# Editing a minibinder against the pentacotripeptide-repeat region of a PRORP domain-containing protein

Target, from Mesangiospermae: MGLYGCQPNEYTYSYLAKGLCEKGRVSEGIGYYKEMRGKKGLVPTSSTYMILICSLSMERRYEEATEIMFDMLNNSMVPDLLTYKTLLEGICSEGKENEAFELLEEVRKKQGAMGDRTYKNILNGLHFVSQE

Starting binder: GLPETPERFERIMSFLGEHIGEIFRLLKELFAAGPEEADDIEDRIEDVAIEALNYVSKQIAETDDPAVKALLKGFEFFFLLINRFVHLNRDAR

All structures and binding outcomes here were computed, and none was measured.

## Step 1: N54→D

N54→D was likely a major setback compared with the starting design, the first reference. Binder N54, on helix 2, had hydrogen-bonded to target N121, and with aspartate there the complex could not be modelled reliably. Aspartate has a similar shape but trades a hydrogen-bond donor for a negative charge, which these surroundings may not have accommodated. The edit was dropped.

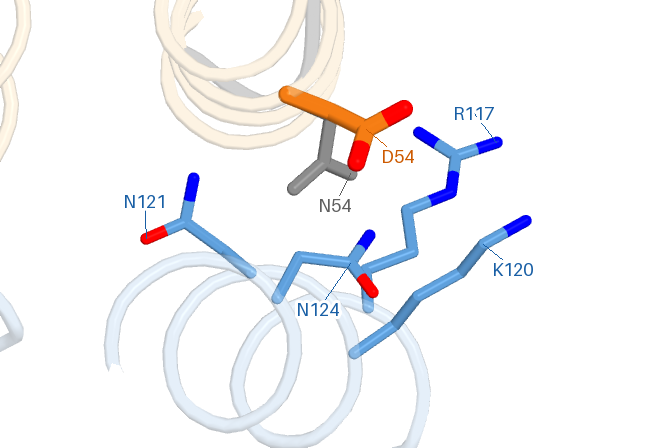
N54→D overlaid on the reference pose near target R117 and N121, with the old side chain gray, the new one orange and target residues blue. Throughout, dashed lines are the polar contacts of just the one model drawn; the text counts only contacts that most of the models share.

## Step 2: D65→N and H87→I

For this binder, D65→N with H87→I was predicted to hinder binding. Binder loop position 65 made no lasting contact either way. On helix 3, H87 had rested against target M50 and D80 and hydrogen-bonded to the backbone of V78, whereas isoleucine reached only D80. Losing the polar ring was the plausible cause, though the edits were not separated. Neither was kept.

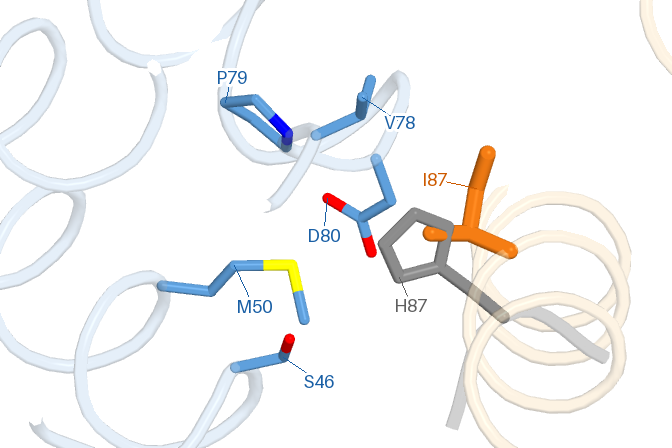
H87→I beside target M50, V78 and D80.

## Step 3: L80→F

Basically, L80→F pushed predicted binding sharply downward. Binder L80, on helix 3, had nestled against target L81 and L82, and the variant had no dependable placement on the target. Phenylalanine is hydrophobic too, so its larger, flat ring was presumably the wrong shape for that leucine patch. L80 stayed.

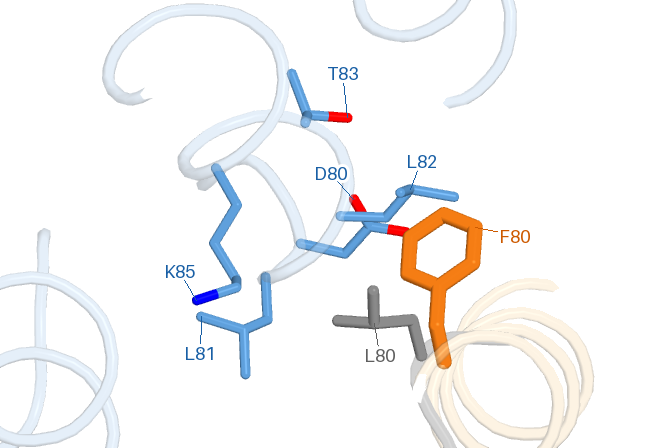
L80→F superimposed on the reference pose by target L81 and L82.

## Step 4: I50→V and L80→A

I50→V plus L80→A was likely a big step back. Binder I50, on helix 2, had leaned on target R117, while L80 covered the two target leucines. Both edits removed nonpolar surface, and no convincing complex emerged. Either could have left a gap in the packing, and both were discarded.

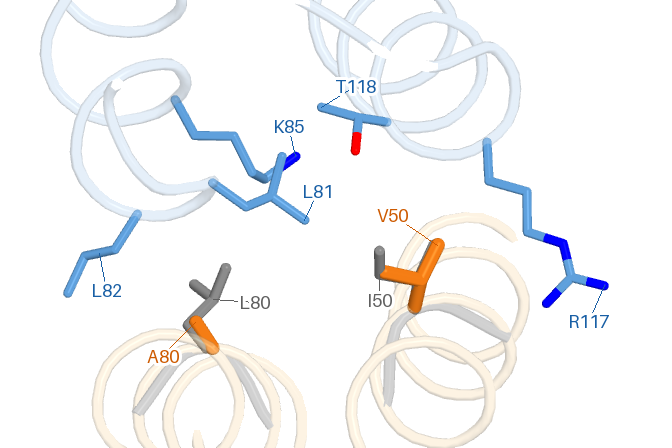
I50→V and L80→A laid over the reference pose near target R117, L81 and L82.

## Step 5: N54→H and L88→Y

For this binder, N54→H with L88→Y was expected to hurt binding badly. Binder N54 had supplied the hydrogen bond to target N121, and L88, on helix 3, had sat against target S47 and M50. Bulkier rings may have crowded either site, but the docking was too uncertain to tell. The reference was unchanged.

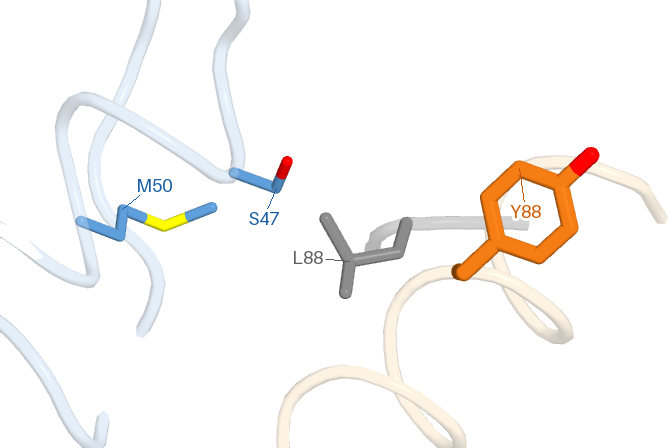
L88→Y next to target S47 and M50.

## Step 6: L88→K

Basically, L88→K sent predicted binding far downward. The binder leucine had offered a compact nonpolar surface to target S47 and M50, and with lysine the model found no trustworthy arrangement. A flexible, charged chain probably suited that uncharged patch poorly, so L88 was retained.

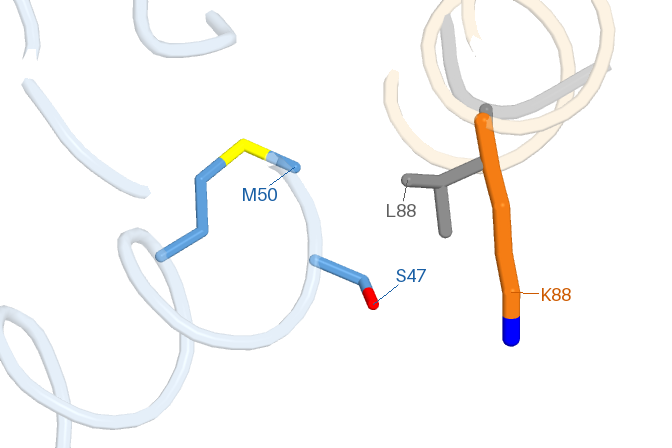
L88→K overlaid on the reference pose at target S47 and M50.

## Step 7: L53→A

L53→A was likely a setback. Binder L53, on helix 2, had only grazed target L81 and N121, and alanine kept just the faint touch on N121. The leucine may have filled space at the interface or supported the binder's own helices. It stayed in place.

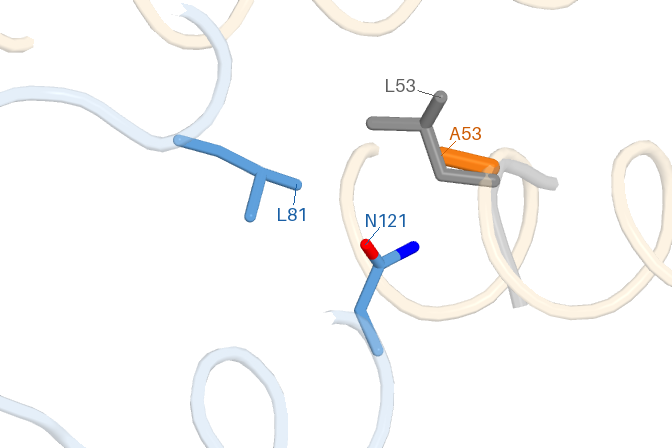
L53→A near target L81 and N121.

## Step 8: N54→D and K58→V

For this binder, N54→D with K58→V was predicted to help binding, and the pair became the new reference. Binder D54 hydrogen-bonded to target N121 as asparagine had. V58, one turn along helix 2, brushed target F128 as lightly as lysine had.

N54→D alone had fared very poorly in step 1, so K58→V made the difference when aspartate was present. The contacts did not explain why, and K58→V was never tried alone.

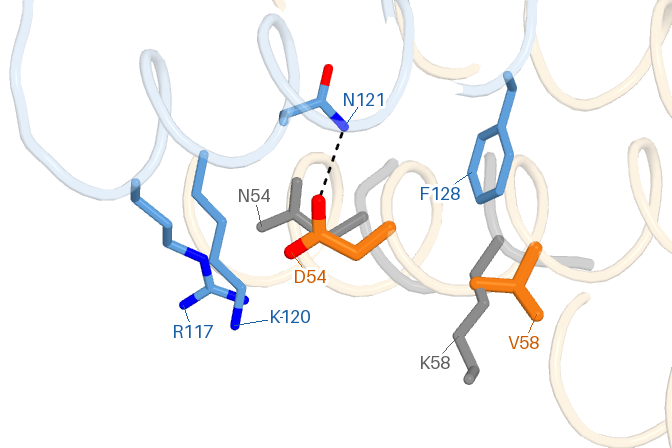
N54→D and K58→V with target R117, N121 and F128.

## Step 9: L53→A on the updated reference

Basically, L53→A drove predicted binding steeply downward this time. As before, the binder lost its glancing contact with target L81 and still skimmed N121. So small a change did not account for the larger penalty, but both attempts suggested that this leucine mattered more than its contacts implied. The edit was rejected.

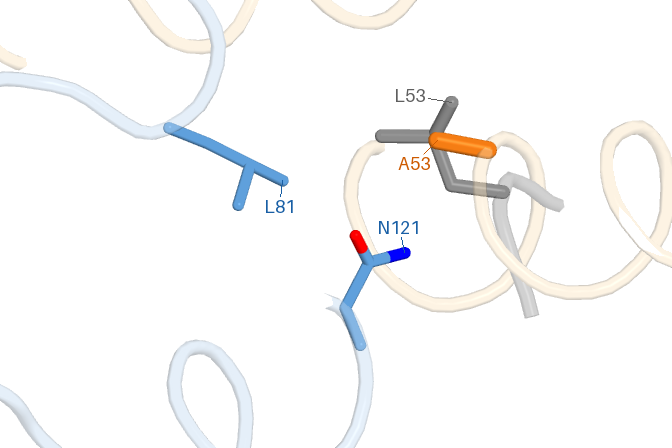
L53→A in the updated binder, beside target L81 and N121.

## Step 10: A61→H

A61→H was likely an improvement. Binder A61, on helix 2, had lain against target F128. Histidine kept that contact and added a hydrogen bond to target Q131. Its ring can meet an aromatic surface while its nitrogens engage an amide, which probably suited these neighbours. H61 joined the reference.

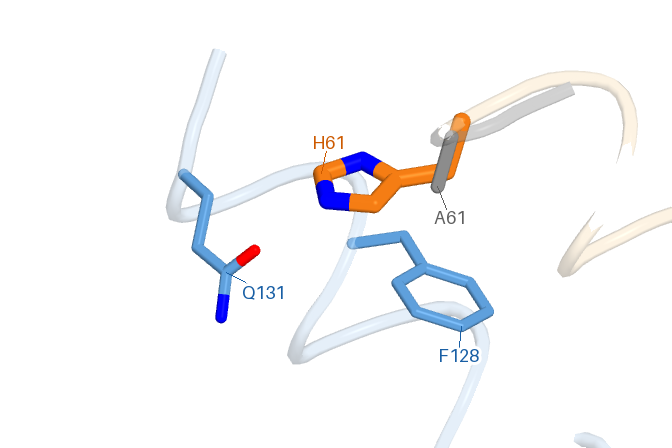
A61→H alongside target F128 and Q131.

## Step 11: L80→M and N83→R

For this binder, L80→M with N83→R was predicted to weaken binding severely. Binder L80 had covered target L81 and L82, and N83, also on helix 3, had hydrogen-bonded to the backbone of L81. The variant could not be placed with confidence. Methionine lacks leucine's branching and arginine is much longer than asparagine, so either might have spoiled the fit. Both were dropped.

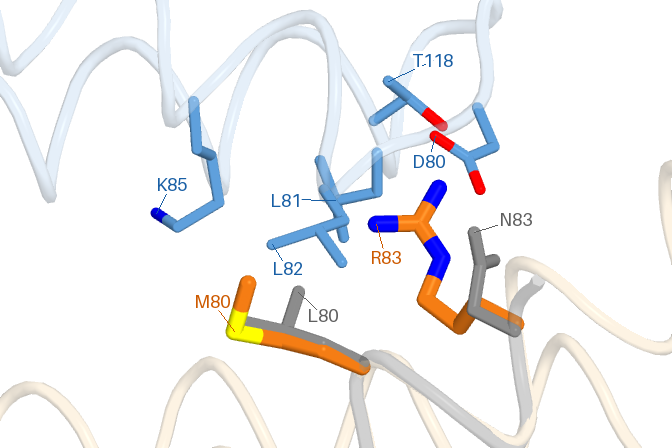
L80→M and N83→R superimposed on the reference pose around target L81 and L82.

## Step 12: L53→D and L88→H

Basically, L53→D with L88→H pulled predicted binding a long way down. Binder L53 had lightly touched target L81 and N121, and L88 had met S47 and M50. No reliable complex formed in the model. Replacing nonpolar side chains with polar ones probably cost packing, though the blame could not be divided. Both leucines stayed.

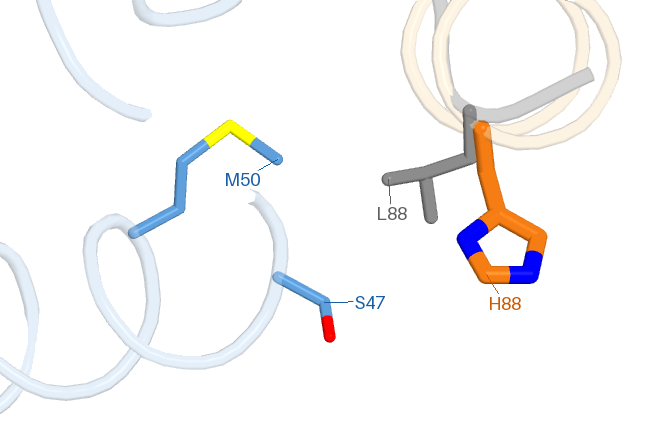
L88→H laid over the reference pose by target S47 and M50.

## Step 13: L2→K and H87→Y

L2→K plus H87→Y was likely an improvement, and both entered the reference. Binder position 2, in a loop, had no persistent target contact before or after. Y87 preserved histidine's packing against target M50, V78 and D80 and its hydrogen bond to the V78 backbone. It also reached target S46, both packing and hydrogen-bonding there.

Elsewhere, binder D91 lost its own bond to S46, and binder F77 settled against target L82. Tyrosine's longer reach and hydroxyl offered a reasonable explanation for the gain, but a contribution from K2 could not be excluded.

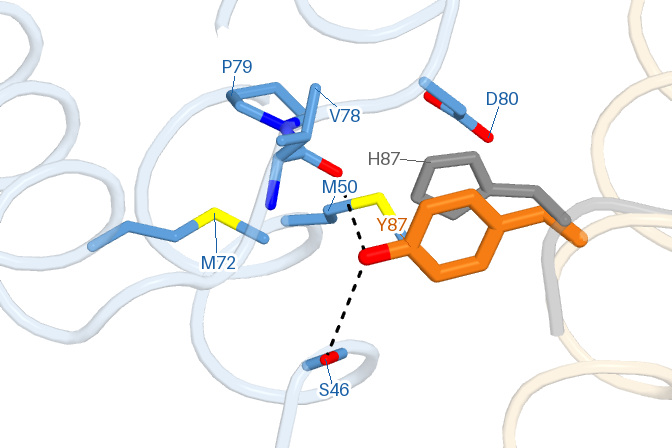
H87→Y among target S46, M50, V78 and D80.

## Step 14: D54→R and R84→Q

For this binder, D54→R with R84→Q was expected to hinder binding heavily. Binder D54 had hydrogen-bonded to target N121. R84, on helix 3, had packed against target M50 and D80, formed a salt bridge with D80 and hydrogen-bonded to T83.

The variant's position on the target was uncertain. Neutral glutamine could not replace the salt bridge, and R54 would have brought positive charge near target R117. Either may have done the damage, and neither was kept.

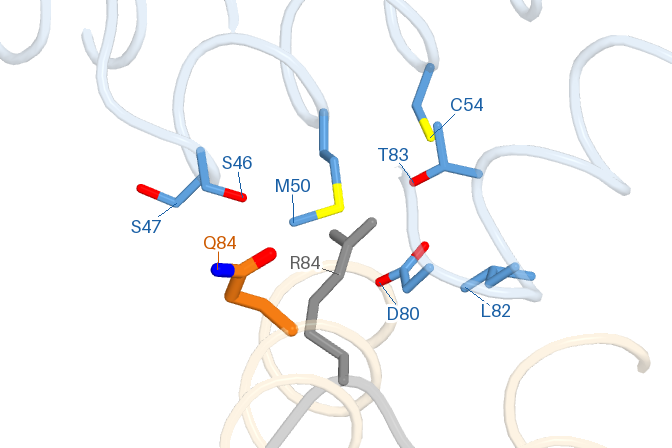
R84→Q with target M50, D80 and T83.

## Step 15: S57→L

Basically, S57→L pushed predicted binding upward. Binder S57, on helix 2, had contacted only target F128, while leucine spread across N124, G125 and F128. Glycine's lack of a side chain leaves room on a helix surface, and leucine probably filled it while shielding the neighbouring aromatic ring. L57 was carried forward.

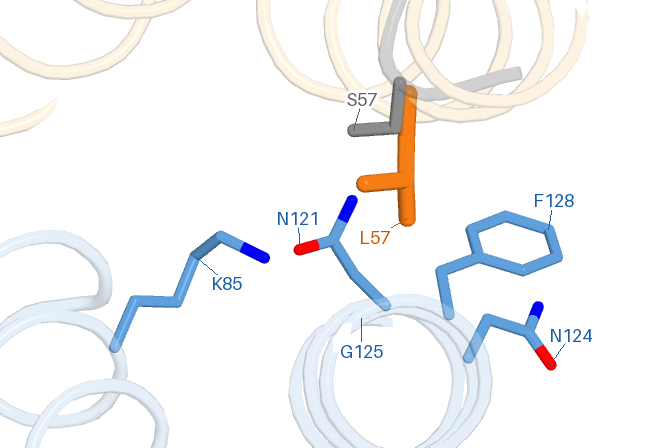
S57→L against target N124, G125 and F128.

## Step 16: L80→E

L80→E was likely a serious setback. The binder glutamate kept contact with target L82 and gained packing and a salt bridge with K85. However, it lost leucine's contact with L81, and binder H61 lost its hydrogen bond to target Q131. The new ion pair apparently could not repay the loss of a well-fitted nonpolar side chain. L80 remained.

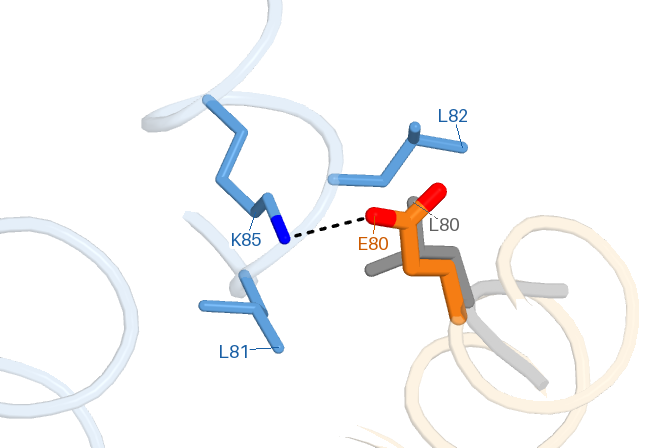
L80→E beside target L81, L82 and K85.

## Step 17: L80→W

For this binder, L80→W was predicted to impair binding greatly. Where leucine had fitted against target L81 and L82, tryptophan gave no credible docked structure. As with phenylalanine, the site seemed unable to take a large ring, however hydrophobic. The edit was discarded.

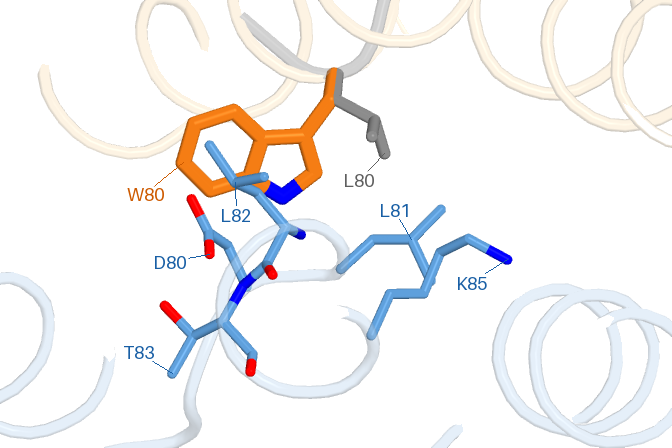
L80→W overlaid on the reference pose near target L81 and L82.

## Step 18: L53→Y

Basically, L53→Y moved predicted binding strongly downward. In place of leucine's light touches, the binder tyrosine packed against target L81, K85 and N121 and hydrogen-bonded to the last two. Meanwhile, binder L57 came away from target N124 and G125, and H61 lost its bond to Q131. The ring may have acted as a wedge, gaining local contacts while displacing the rest of helix 2. It was not kept.

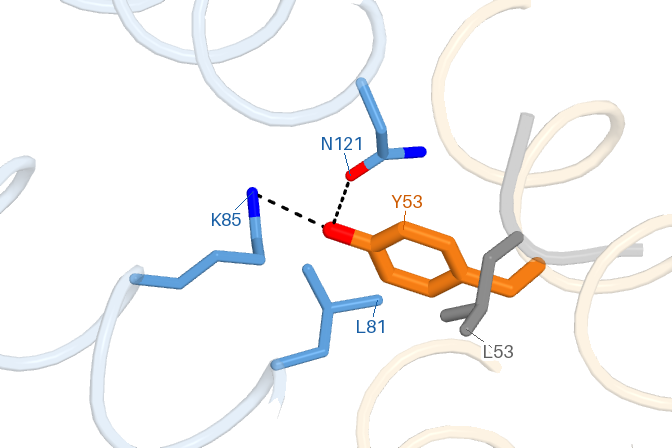
L53→Y among target L81, K85 and N121.

## Step 19: L80→T and Y87→A

L80→T plus Y87→A was likely a large loss. Binder L80 had rested on target L81 and L82, while Y87 had packed against S46, M50 and D80 and hydrogen-bonded to the V78 backbone. Shrinking both probably stripped too much from helix 3, and the model could not settle on a complex. Neither edit was isolated or retained.

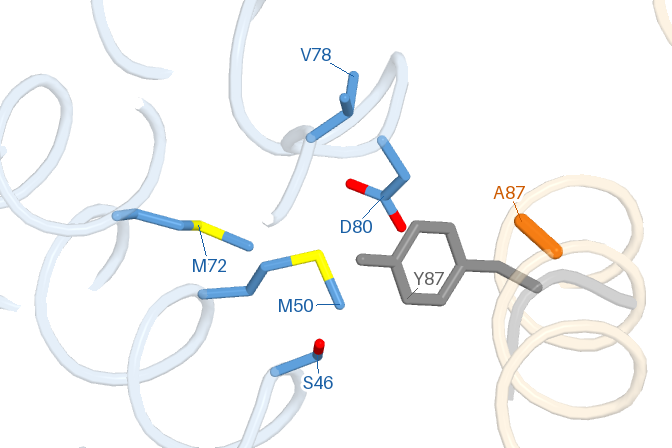
Y87→A superimposed on the reference pose by target S46, M50, V78 and D80.

## The final design

The best design was the reference from step 15, carrying L2→K, N54→D, S57→L, K58→V, A61→H and H87→Y. It had a confidently modelled interface and was predicted to bind far better than the start.

Final sequence: GKPETPERFERIMSFLGEHIGEIFRLLKELFAAGPEEADDIEDRIEDVAIEALDYVLVQIHETDDPAVKALLKGFEFFFLLINRFVYLNRDAR

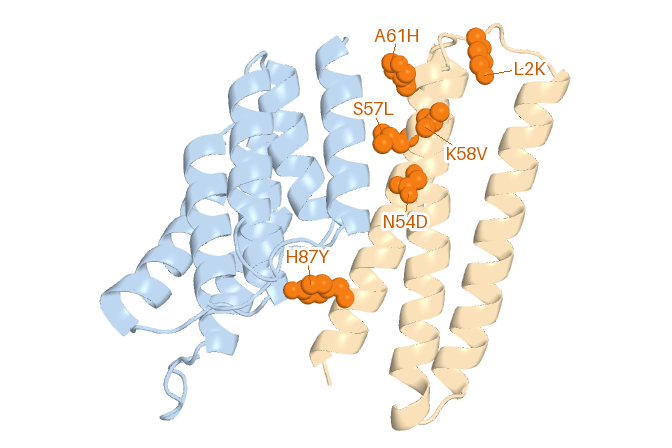
The whole final complex, with the target pale blue, the binder pale orange and the changed side chains as orange spheres.

## What this target wants from a binder

On binder helix 2, the predictions favored leucine at 57 over target N124, G125 and F128, and a polar ring, histidine, at 61 for F128 and Q131. Binder I50 packed against target R117. In the final model, binder D54 formed a salt bridge with R117 as well as its hydrogen bond to N121, but aspartate was favored only in company with V58. Position 53 did best as leucine, with both alanine and tyrosine faring worse.

On binder helix 3, the predictions favored leucine at 80 against target L81 and L82, with binder F77 also covering L82. The best design kept arginine at 84 for target D80 and T83, and nonpolar leucine at 88 by target S47. It used tyrosine at 87 to span target S46, M50 and D80 and bond to the V78 backbone. The evidence for positions 50, 84 and 87 came only from paired edits.

The predictions argued against large rings or a negative charge at binder position 80, lysine at 88, and either shrinking or enlarging L53. They also disfavored gaining a salt bridge or hydrogen bond at the expense of packing that was already in place.